# Editing a nanobody against a small heat shock protein

The target was a putative heat shock protein 20 from Bodo saltans, possibly just one domain of it.

Target sequence: MKQMGGSSRYFAMTSSGWQPTTDVVQSERGYRVVTDLAGVKKDDIDVTMENNKLCISGNRPLPEWAQKDHSIVMNERGYGRFERCLQLPNAVQESTLRAALSDGVLEVTMDKIPTTTANTVRGANHIKID

Starting nanobody: EVQLVESGGGLVQPGGSLRLSCAASGRTSSIYVMAWFRQAPGQEREFVAGINRVFDRTLYADSVRGRFTNSRDNSKNTLYLQMNSLRAEDTAVYYCAAGRRASGRPTPDPSSFDYWGQGTLVTVSS

Co-folded model of the target and the binder:
């Protein structure tokens, strides 16, 4: 069975339920987290950010046709509760957390806390700290 | 760790207006949902209006849609409820609630909110 996504270390964060495939990209400003949730309604999605850990969770209900007299030939899709939690490497400004669902793809964004201001004293610019 | 203080309640005639305020203090950076609930005597607490800034949604209970306007001033961490065309059935204690879970649901469950104010009384009577 193939493991979804990239490195298993990034996906070993505590999670319950099935884990939707997710990309994380970053820039100097922040993070963009893109998660595949085909067939999941916005009403069934929760997003939390605590201690620099982003969690996306919710429910993908079993479709009506799967609840009738059908026999399974192949069942690779996750149904029921899902959860994907990611520990972000850089500290983020929690108040900037935003999410949008479009075409079955959840996009979550947040800004990083600038790290250079507090530590620029180590370089040539000693007096930048207020 | 987060404190919510409501104000602006009072006695008003039917058809009148009131503006409620809820000031949030403490660790507010991860407060993603703020809402108003109300509770009349002998009744369960019911959802009135809410703002989810993560999903960018403003939600209203059907009973207040078109009459109440919910807004938030992020610079002051204050939630407002402008209540117009007030009716006797709007009489209740109004509670401010705040949560760290950004649920996509249109009508948030009270149990999903982490912090509650002590309430402000609104009485609509002649």
């Amino acid at each position: 069975m193939k493991q979804m996504g990239g490195s298993s270390r990034y996906f070993a964060m505590t999670s319950s339920g099935w884990q939707p495939t997710t990309d994380v990209v970053q820039s100097e400003r922040g993070y963009r987290v893109v998660t595949d949730l085909a067939g999941v309604k916005k009403d069934d999605i929760d997003v939390t950010m605590e201690n620099n850990k982003l969690c996306i969770s919710g429910n993908r209900p079993l479709p009506e046709w799967a609840q009738k007299d059908h026999s399974i030939v192949m069942n690779e899709r996750g149904y029921g509760r899902f959860e994907r939690c990611l520990q972000l490497p850089n500290a983020v400004q929690e108040s900037t957390l935003r999410a949008a669902l479009s075409d079955g793809v959840l996009e979550v964004t947040m800004d990083k806390i600038p790290t250079t201001t507090a530590n620029t004293v180590r370089g040539a610019n000693h007096i930048k700290i207020d | 760790e987060v404190q919510l203080v409501e104000s602006g309640g009072g006695l008003v005639q039917p058809g009148g207006s009131l503006r409620l305020s809820c000031a949030a203090s403490g660790r507010t950076s991860s407060i993603y949902v703020m809402a108003w609930f109300r509770q009349a005597p002998g009744q369960e607490r019911e959802f009135v209006a809410g703002i989810n800034r993560v999903f960018d949604r403003t939600l209203y209970a059907d009973s207040v849609r078109g009459r109440f306007t919910n807004s938030r001033d992020n610079s002051k961490n204050t939630l407002y409820l402008q209540m117009n065309s007030l009716r006797a059935e709007d009489t209740a204690v109004y509670y401010c609630a705040a949560g760290r879970r950004a649920s996509g649901r249109p009508t948030p469950d009270p149990s999903s909110f982490d912090y509650w104010g002590q309430g402000t009384l609104v009485t609509v009577s002649s």

The site comprised two target stretches, Lys42 to Glu50 and Glu94 to Ala99, plus Leu106. The binder's CDR1 loop lay near target Glu94, CDR2 reached Ala99, and CDR3 ran along the strand containing Ile45 and Val47. Numbering is sequential along each chain rather than by an antibody scheme.

All structures were modelled, and every verdict on binding is a prediction drawn from those models. Each mutant was made from, and compared with, the baseline, the best design so far. Edited residues belong to the binder, and their contact partners to the target.

## 1. Positions 30 and 57

In p.Ser30Asn/p.Arg57Ser, the original serine had rested against target Glu94, and the arginine had formed a salt bridge with Asp43. The mutant was predicted to bind better and became the baseline. Asn30 kept the Glu94 contact and added a hydrogen bond to the Met49 backbone, while Ser57 had no stable partner. The amide's longer reach may have helped, though neither edit was tested alone.

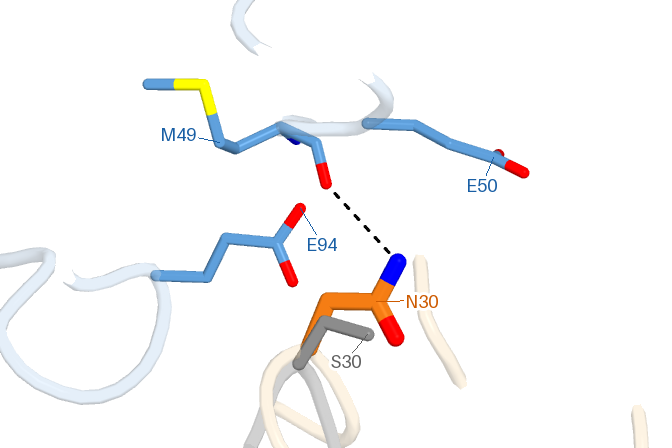
The edit p.Ser30Asn near target Met49, Glu50 and Glu94, with the old side chain gray, the new one orange and target residues blue. Each close-up shows one of several predicted models, with close polar atoms joined by dashes; some don't hold up in repeat predictions, and the text doesn't count them.

## 2. Positions 29, 101 and 102

Next came p.Ser29Ala/p.Arg101Gly/p.Ala102Val. Ser29 had hydrogen-bonded to target Glu94 and Ser95, Arg101 had lain against Asp46 and Thr48, and Ala102 had paired backbones with Val47. This mutant was far less likely to bind, by the model. No reliable pose emerged, so the lost hydroxyl, the lost arginine and the bulkier valine all remained suspects.

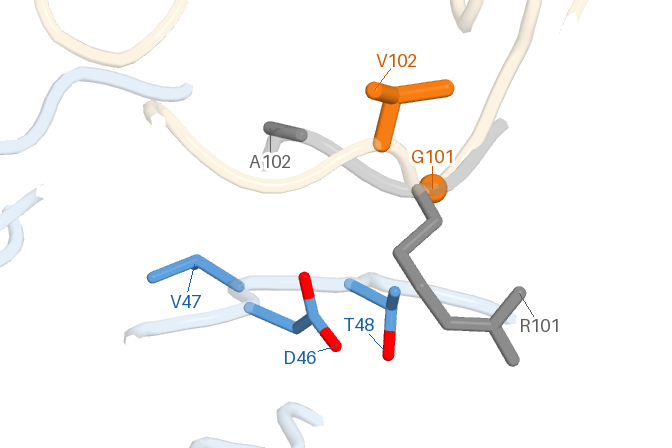
The edits p.Arg101Gly/p.Ala102Val beside target Asp46, Val47 and Thr48.

## 3. Positions 27, 32 and 100

Before p.Arg27His/p.Tyr32His/p.Arg100Gly, Tyr32 had covered target Met49, Glu94 and Leu97 and hydrogen-bonded to the Glu94 backbone. Arg100 had grazed Val47 and Thr48, and Arg27 had no consistent contact. The edits were predicted to be strongly deleterious, and the binder's placement was uncertain. Histidine, smaller and more polar, may have replaced tyrosine poorly.

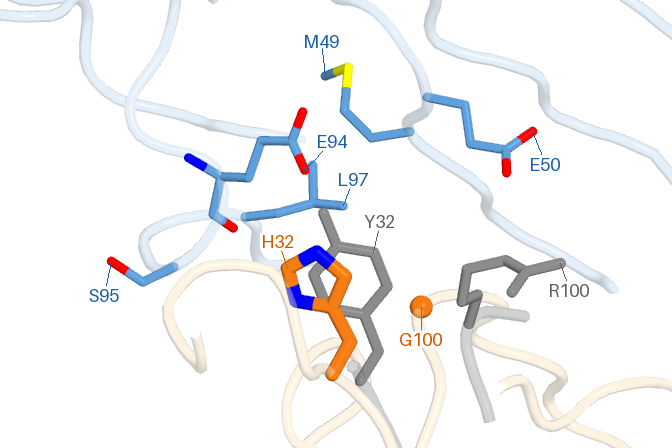
The edits p.Tyr32His/p.Arg100Gly near target Met49, Glu94 and Leu97.

## 4. Positions 30 and 55

The pair p.Asn30Ile/p.Phe55Asn replaced the amide bonded to target Met49 and a ring nestled among Lys42, Val47, Ala99 and Leu106. It was expected to reduce affinity sharply. The model found no convincing arrangement. Asparagine probably suited that largely hydrophobic patch poorly, and isoleucine could not supply the side-chain hydrogen bond.

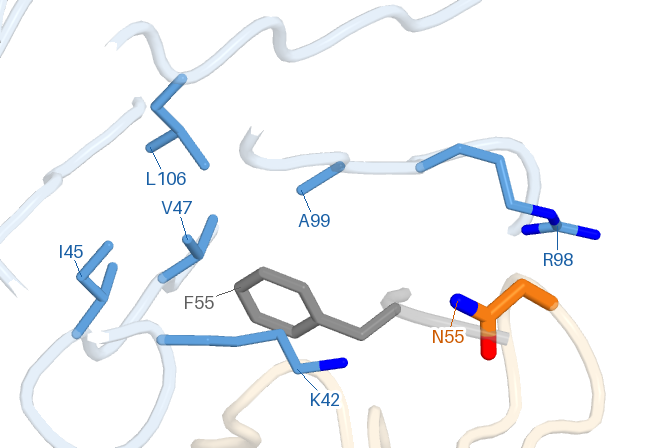
The edit p.Phe55Asn, overlaid on the baseline pose, among target Lys42, Val47, Ala99 and Leu106.

## 5. Positions 102 and 104

In p.Ala102Val/p.Gly104His, the original residues had made backbone hydrogen bonds with target Val47 and Ile45, respectively. The mutant was predicted to bind much more weakly and had no dependable pose. Such pairing requires the chains to approach closely, so larger side chains may have obstructed it.

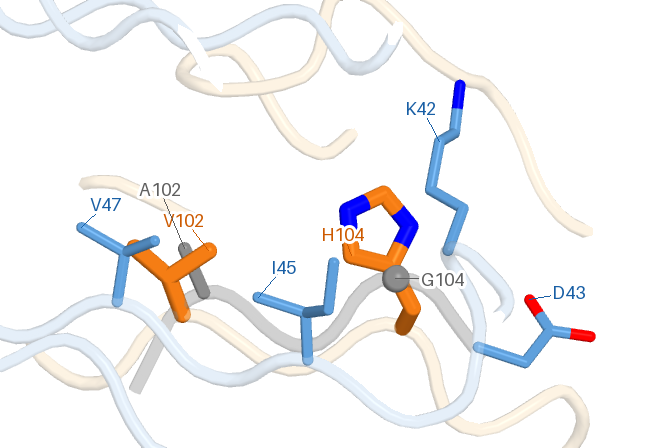
The edits p.Ala102Val/p.Gly104His beside target Ile45 and Val47.

## 6. Positions 27, 30 and 32

With p.Arg27Thr/p.Asn30Asp/p.Tyr32Phe, CDR1 changed at an unengaged arginine and at two residues bonded to the target backbone, Asn30 to Met49 and Tyr32 to Glu94. Binding was predicted to be far worse. Thr27 stayed unengaged, and Phe32 kept the packing, but both hydrogen bonds disappeared. Asp30 also set a negative charge beside Glu94, so repulsion plausibly compounded those losses.

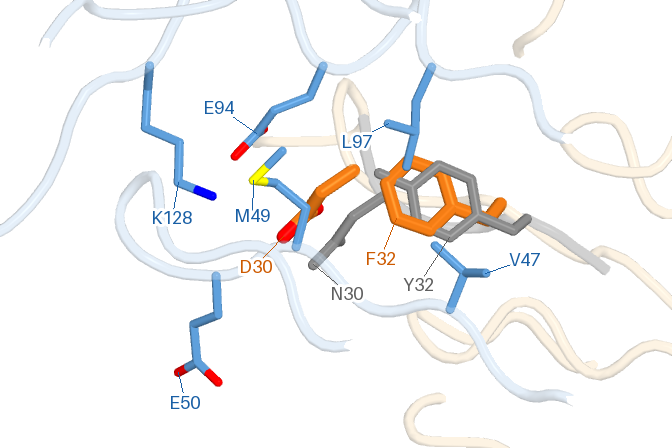
The edits p.Asn30Asp/p.Tyr32Phe near target Met49, Glu94 and Leu97.

## 7. Positions 30, 32 and 101

The edits p.Asn30Tyr/p.Tyr32Glu/p.Arg101Lys altered two residues lying against target Glu94 and Met49, and one against Asp46 and Thr48. By the model, the mutant was much less likely to bind. Its contacts could not be assigned reliably. Glu32 seemed a likely liability, substituting an acid for a ring near an acidic target residue.

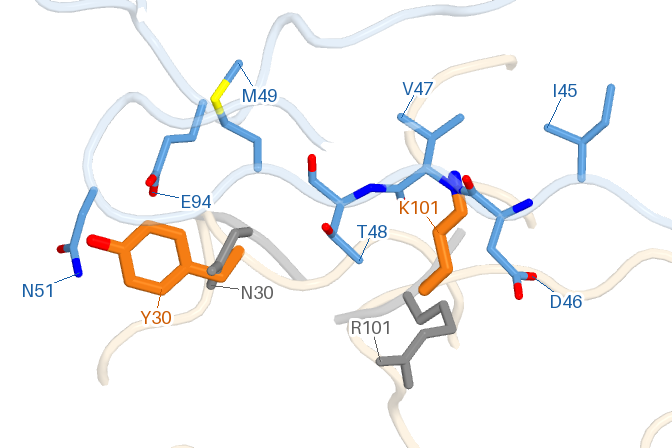
The edits p.Asn30Tyr/p.Arg101Lys, overlaid on the baseline pose, near target Asp46, Thr48, Met49 and Glu94.

## 8. Positions 29, 102 and 103

In p.Ser29Thr/p.Ala102Pro/p.Ser103Gly, all three original residues had made hydrogen bonds: Ser29 to target Glu94 and Ser95, Ala102 to Val47, and Ser103 to Asp46. The combination was predicted to be highly deleterious, and no trustworthy complex resulted. Proline lacks a backbone NH and glycine a hydroxyl, so either could have loosened CDR3's hold.

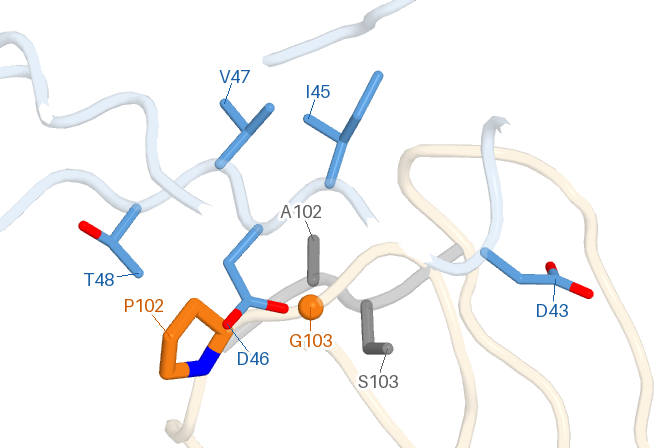
The edits p.Ala102Pro/p.Ser103Gly beside target Asp46 and Val47.

## 9. Positions 29 and 103

The pair p.Ser29Gly/p.Ser103Asp replaced serines hydrogen-bonded to target Glu94 and Asp46, respectively. A large reduction in affinity was expected. Gly29 retained the backbone bond to Ser95 but lost Glu94, while Asp103 faced Asp46 with the same charge. These target carboxylates apparently favored hydrogen-bond donors.

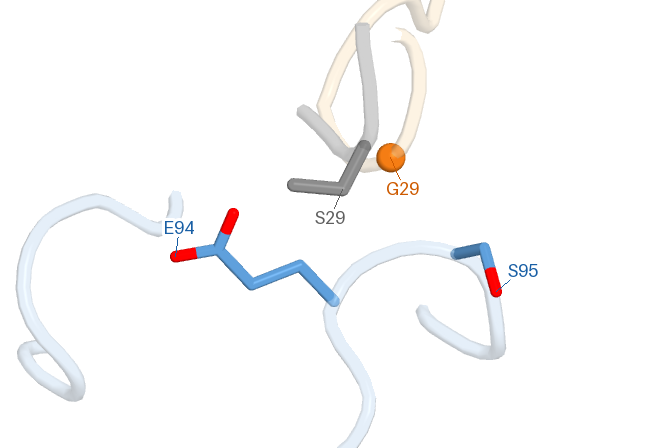
The edit p.Ser29Gly beside target Glu94 and Ser95.

## 10. Positions 101, 103 and 105

Before p.Arg101Lys/p.Ser103Thr/p.Arg105Lys, Arg101 had touched target Asp46 and Thr48, Ser103 had bonded to Asp46, and Arg105 had leaned on Asp43. The mutant was predicted to bind more tightly and was carried forward. Lys101 and Thr103 preserved their contacts, while Lys105 only brushed Asp43. Elsewhere, binder Arg100 gained a salt bridge with target Glu50, and Asn30 lost its Met49 bond. Conserving charge and hydroxyl while gaining that bridge may explain the result.

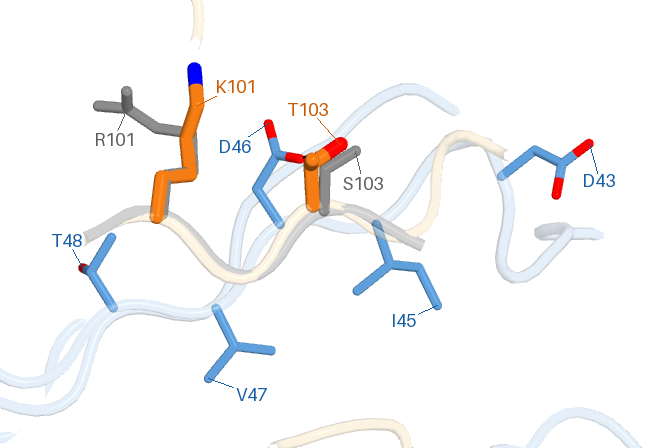
The edits p.Arg101Lys/p.Ser103Thr beside target Asp46 and Thr48.

## 11. Positions 30 and 57

In this baseline, Asn30 rested on target Glu94 and Ser57 skimmed Lys42. Each grew by one carbon in p.Asn30Gln/p.Ser57Thr, which was predicted to bind worse. Thr57 remained marginal, and Gln30 gained a hydrogen bond to Glu94. However, binder Arg27 lost the salt bridge it had by then formed with Glu94, and binder Arg53 sat near the like-charged target Arg98. Glutamine may have displaced a more valuable partner.

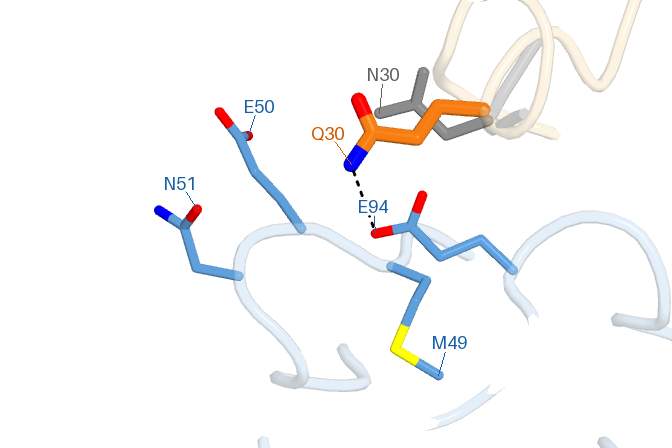
The edit p.Asn30Gln near target Met49 and Glu94.

## 12. Positions 32 and 53

The edits p.Tyr32Lys/p.Arg53Lys replaced the ring over target Met49, Glu94 and Leu97 and an arginine resting on Ser95. The mutant was predicted to bind far more weakly, with an unresolved pose. A flexible, charged lysine probably could not reproduce tyrosine's broad packing, although the second edit may have contributed.

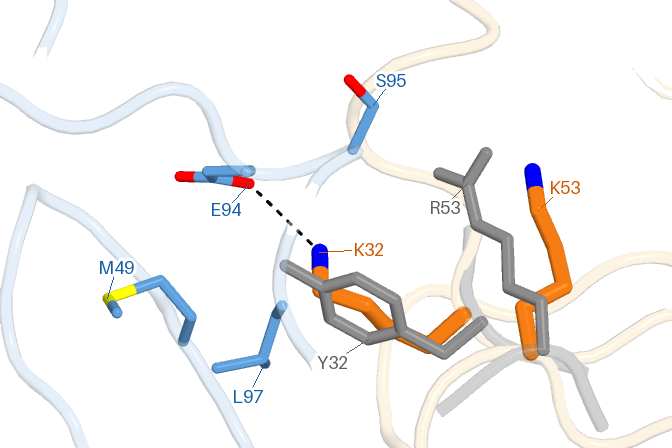
The edits p.Tyr32Lys/p.Arg53Lys near target Met49, Glu94, Ser95 and Leu97.

## 13. Positions 53, 54 and 101

Before p.Arg53Ser/p.Val54Ile/p.Lys101Arg, Arg53 had touched target Ser95, and Lys101 had touched Asp46 and Thr48. Val54 had fitted against Leu97, Arg98 and Ala99, pairing backbones with the last. The set was predicted to be severely deleterious. Ser53 left Ser95 and merely grazed Leu97 and Arg98. Yet Ile54 kept valine's contacts and added Val47, Arg101 matched lysine's, and Asn30 regained its Met49 bond. The contacts did not readily explain so large a decline.

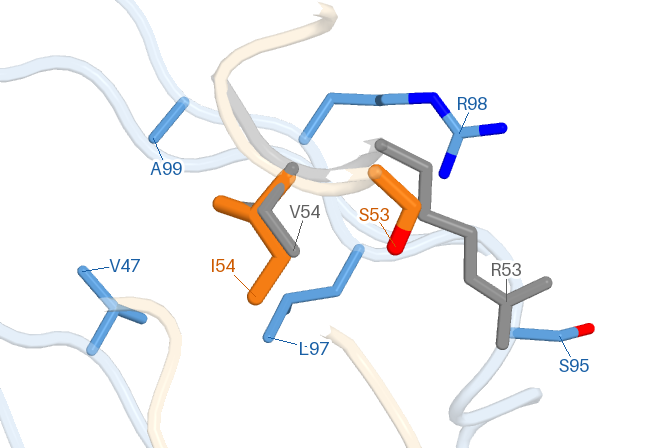
The edits p.Arg53Ser/p.Val54Ile near target Val47, Ser95, Leu97, Arg98 and Ala99.

## 14. Positions 58, 106 and 109

Of the residues changed in p.Thr58Ile/p.Pro106Ser/p.Asp109Glu, only Pro106 had steadily touched the target, at Asp43. The edits were expected to enhance affinity, and this mutant became the baseline. Ser106 made two kinds of hydrogen bond to Asp43, through backbone and side chain, while Ile58 and Glu109 stayed unengaged. Serine offers an NH and a hydroxyl that proline lacks, a plausible but unisolated explanation.

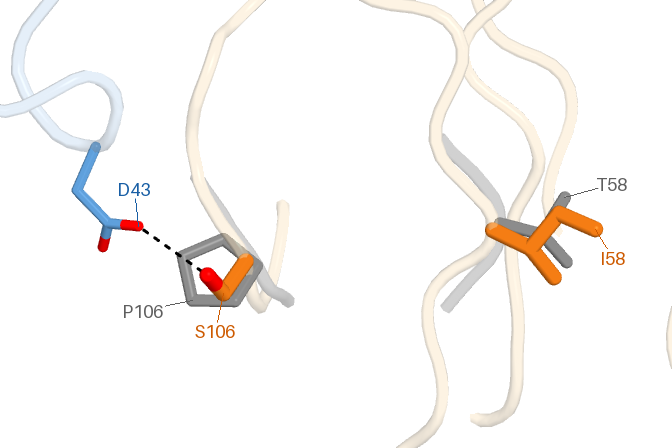
The edits p.Thr58Ile/p.Pro106Ser, with target Asp43 drawn.

## 15. Positions 27, 30 and 100

In p.Arg27Asn/p.Asn30Gly/p.Arg100Leu, the arginines had formed salt bridges with target Glu94 and Glu50, respectively, and Asn30 had abutted Glu94. The mutant was far less likely to bind, by the model, which could not place it with confidence. Removing positive charges facing those acids was a plausible cause.

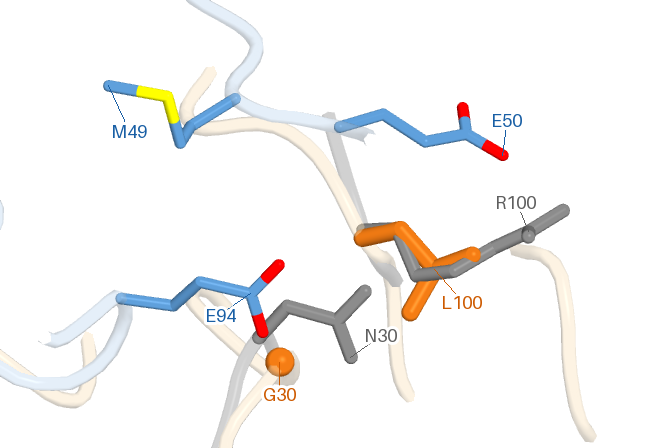
The edits p.Asn30Gly/p.Arg100Leu, overlaid on the baseline pose, near target Met49, Glu50 and Glu94.

## 16. Positions 53, 103 and 104

Next was p.Arg53Met/p.Thr103Phe/p.Gly104Lys. Arg53 had bonded to the target's Ser95 backbone despite nearby Arg98, Thr103 to Asp46, and Gly104 to the Ile45 backbone. The mutant was predicted to bind much worse, without a credible pose. Any relief of repulsion was perhaps outweighed by lost donors and added bulk along the strand.

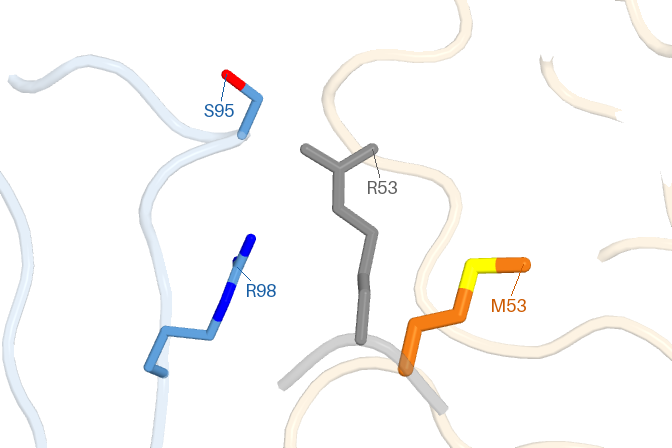
The edit p.Arg53Met beside target Ser95 and Arg98.

## 17. Positions 29, 55 and 102

The edits p.Ser29Lys/p.Phe55Leu/p.Ala102Gly changed the serine bonded to target Glu94 and Ser95, the ring against Lys42, Val47, Ala99 and Leu106, and the alanine paired with Val47. They were expected to reduce affinity greatly, and the geometry remained uncertain. Leucine and glycine may have underfilled the space around Val47, or lysine may have fitted poorly.

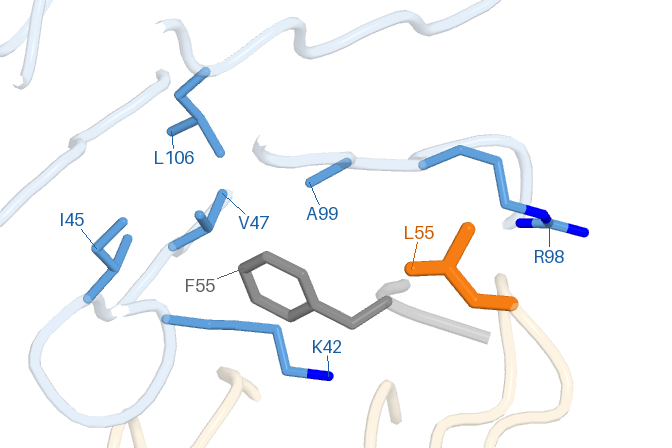
The edit p.Phe55Leu, overlaid on the baseline pose, among target Lys42, Val47, Ala99 and Leu106.

## 18. Positions 32 and 104

In p.Tyr32Lys/p.Gly104Ala, tyrosine had spanned target Met49, Glu94 and Leu97, and glycine had paired with Ile45. The mutant was predicted to bind far more weakly. Ala104 kept its pairing and touched Lys42. Lys32 retained Leu97 and formed a salt bridge with Glu94, but lost Met49 and the backbone bond. Binder Arg27 and Ser29 also lost their bonds to Glu94, and Ser29 its bond to Ser95. The new bridge seemingly came at the expense of the surrounding network.

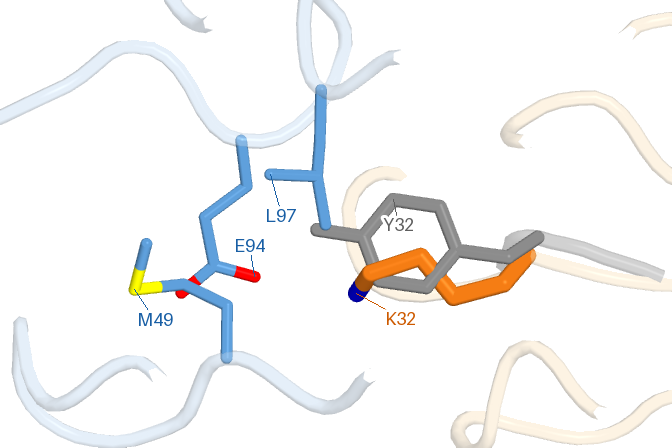
The edit p.Tyr32Lys beside target Met49, Glu94 and Leu97.

## The resulting design

Mutant 14 was the best overall, with a confidently modelled interface, and was predicted to bind far better than the start. It carried p.Ser30Asn/p.Arg57Ser/p.Thr58Ile/p.Arg101Lys/p.Ser103Thr/p.Arg105Lys/p.Pro106Ser/p.Asp109Glu.

Final nanobody: EVQLVESGGGLVQPGGSLRLSCAASGRTSNIYVMAWFRQAPGQEREFVAGINRVFDSILYADSVRGRFTNSRDNSKNTLYLQMNSLRAEDTAVYYCAAGRKATGKSTPEPSSFDYWGQGTLVTVSS

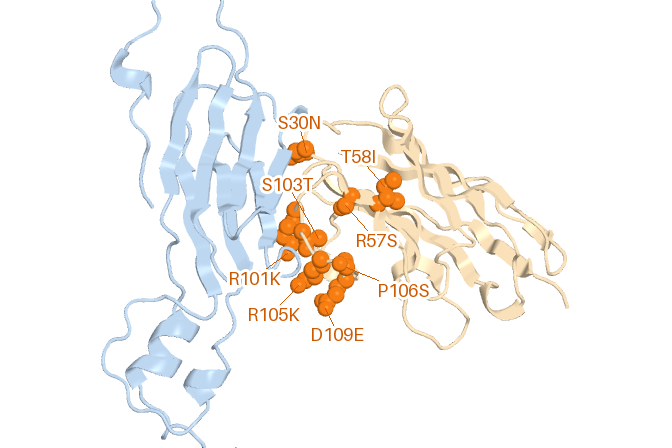
The whole complex, with the target pale blue, the binder pale orange and side chains differing from the start as orange spheres.

## What the predictions favored

Because edits always came in groups, preferences at single positions remained inferences. In CDR1, the predictions favored binder Arg27, Ser29 and Asn30 around target Glu94, with Tyr32 supplying both a ring and a hydroxyl. In CDR2, they favored Arg53 against target Ser95, compact Val54 paired with Ala99, and aromatic Phe55 in the patch by Val47 and Leu106.

In CDR3, they favored small Ala102 and Gly104 for backbone pairing with target Val47 and Ile45. The target's acids suited positive or hydroxyl-bearing partners: Arg100 for Glu50, Lys101 and Thr103 for Asp46, and Ser106 for Asp43.

The predictions argued against acids at binder positions 30, 32 and 103, bulk or proline along the paired strand, loss of the rings at 32 and 55, and new contacts with target Glu94 that displaced existing ones.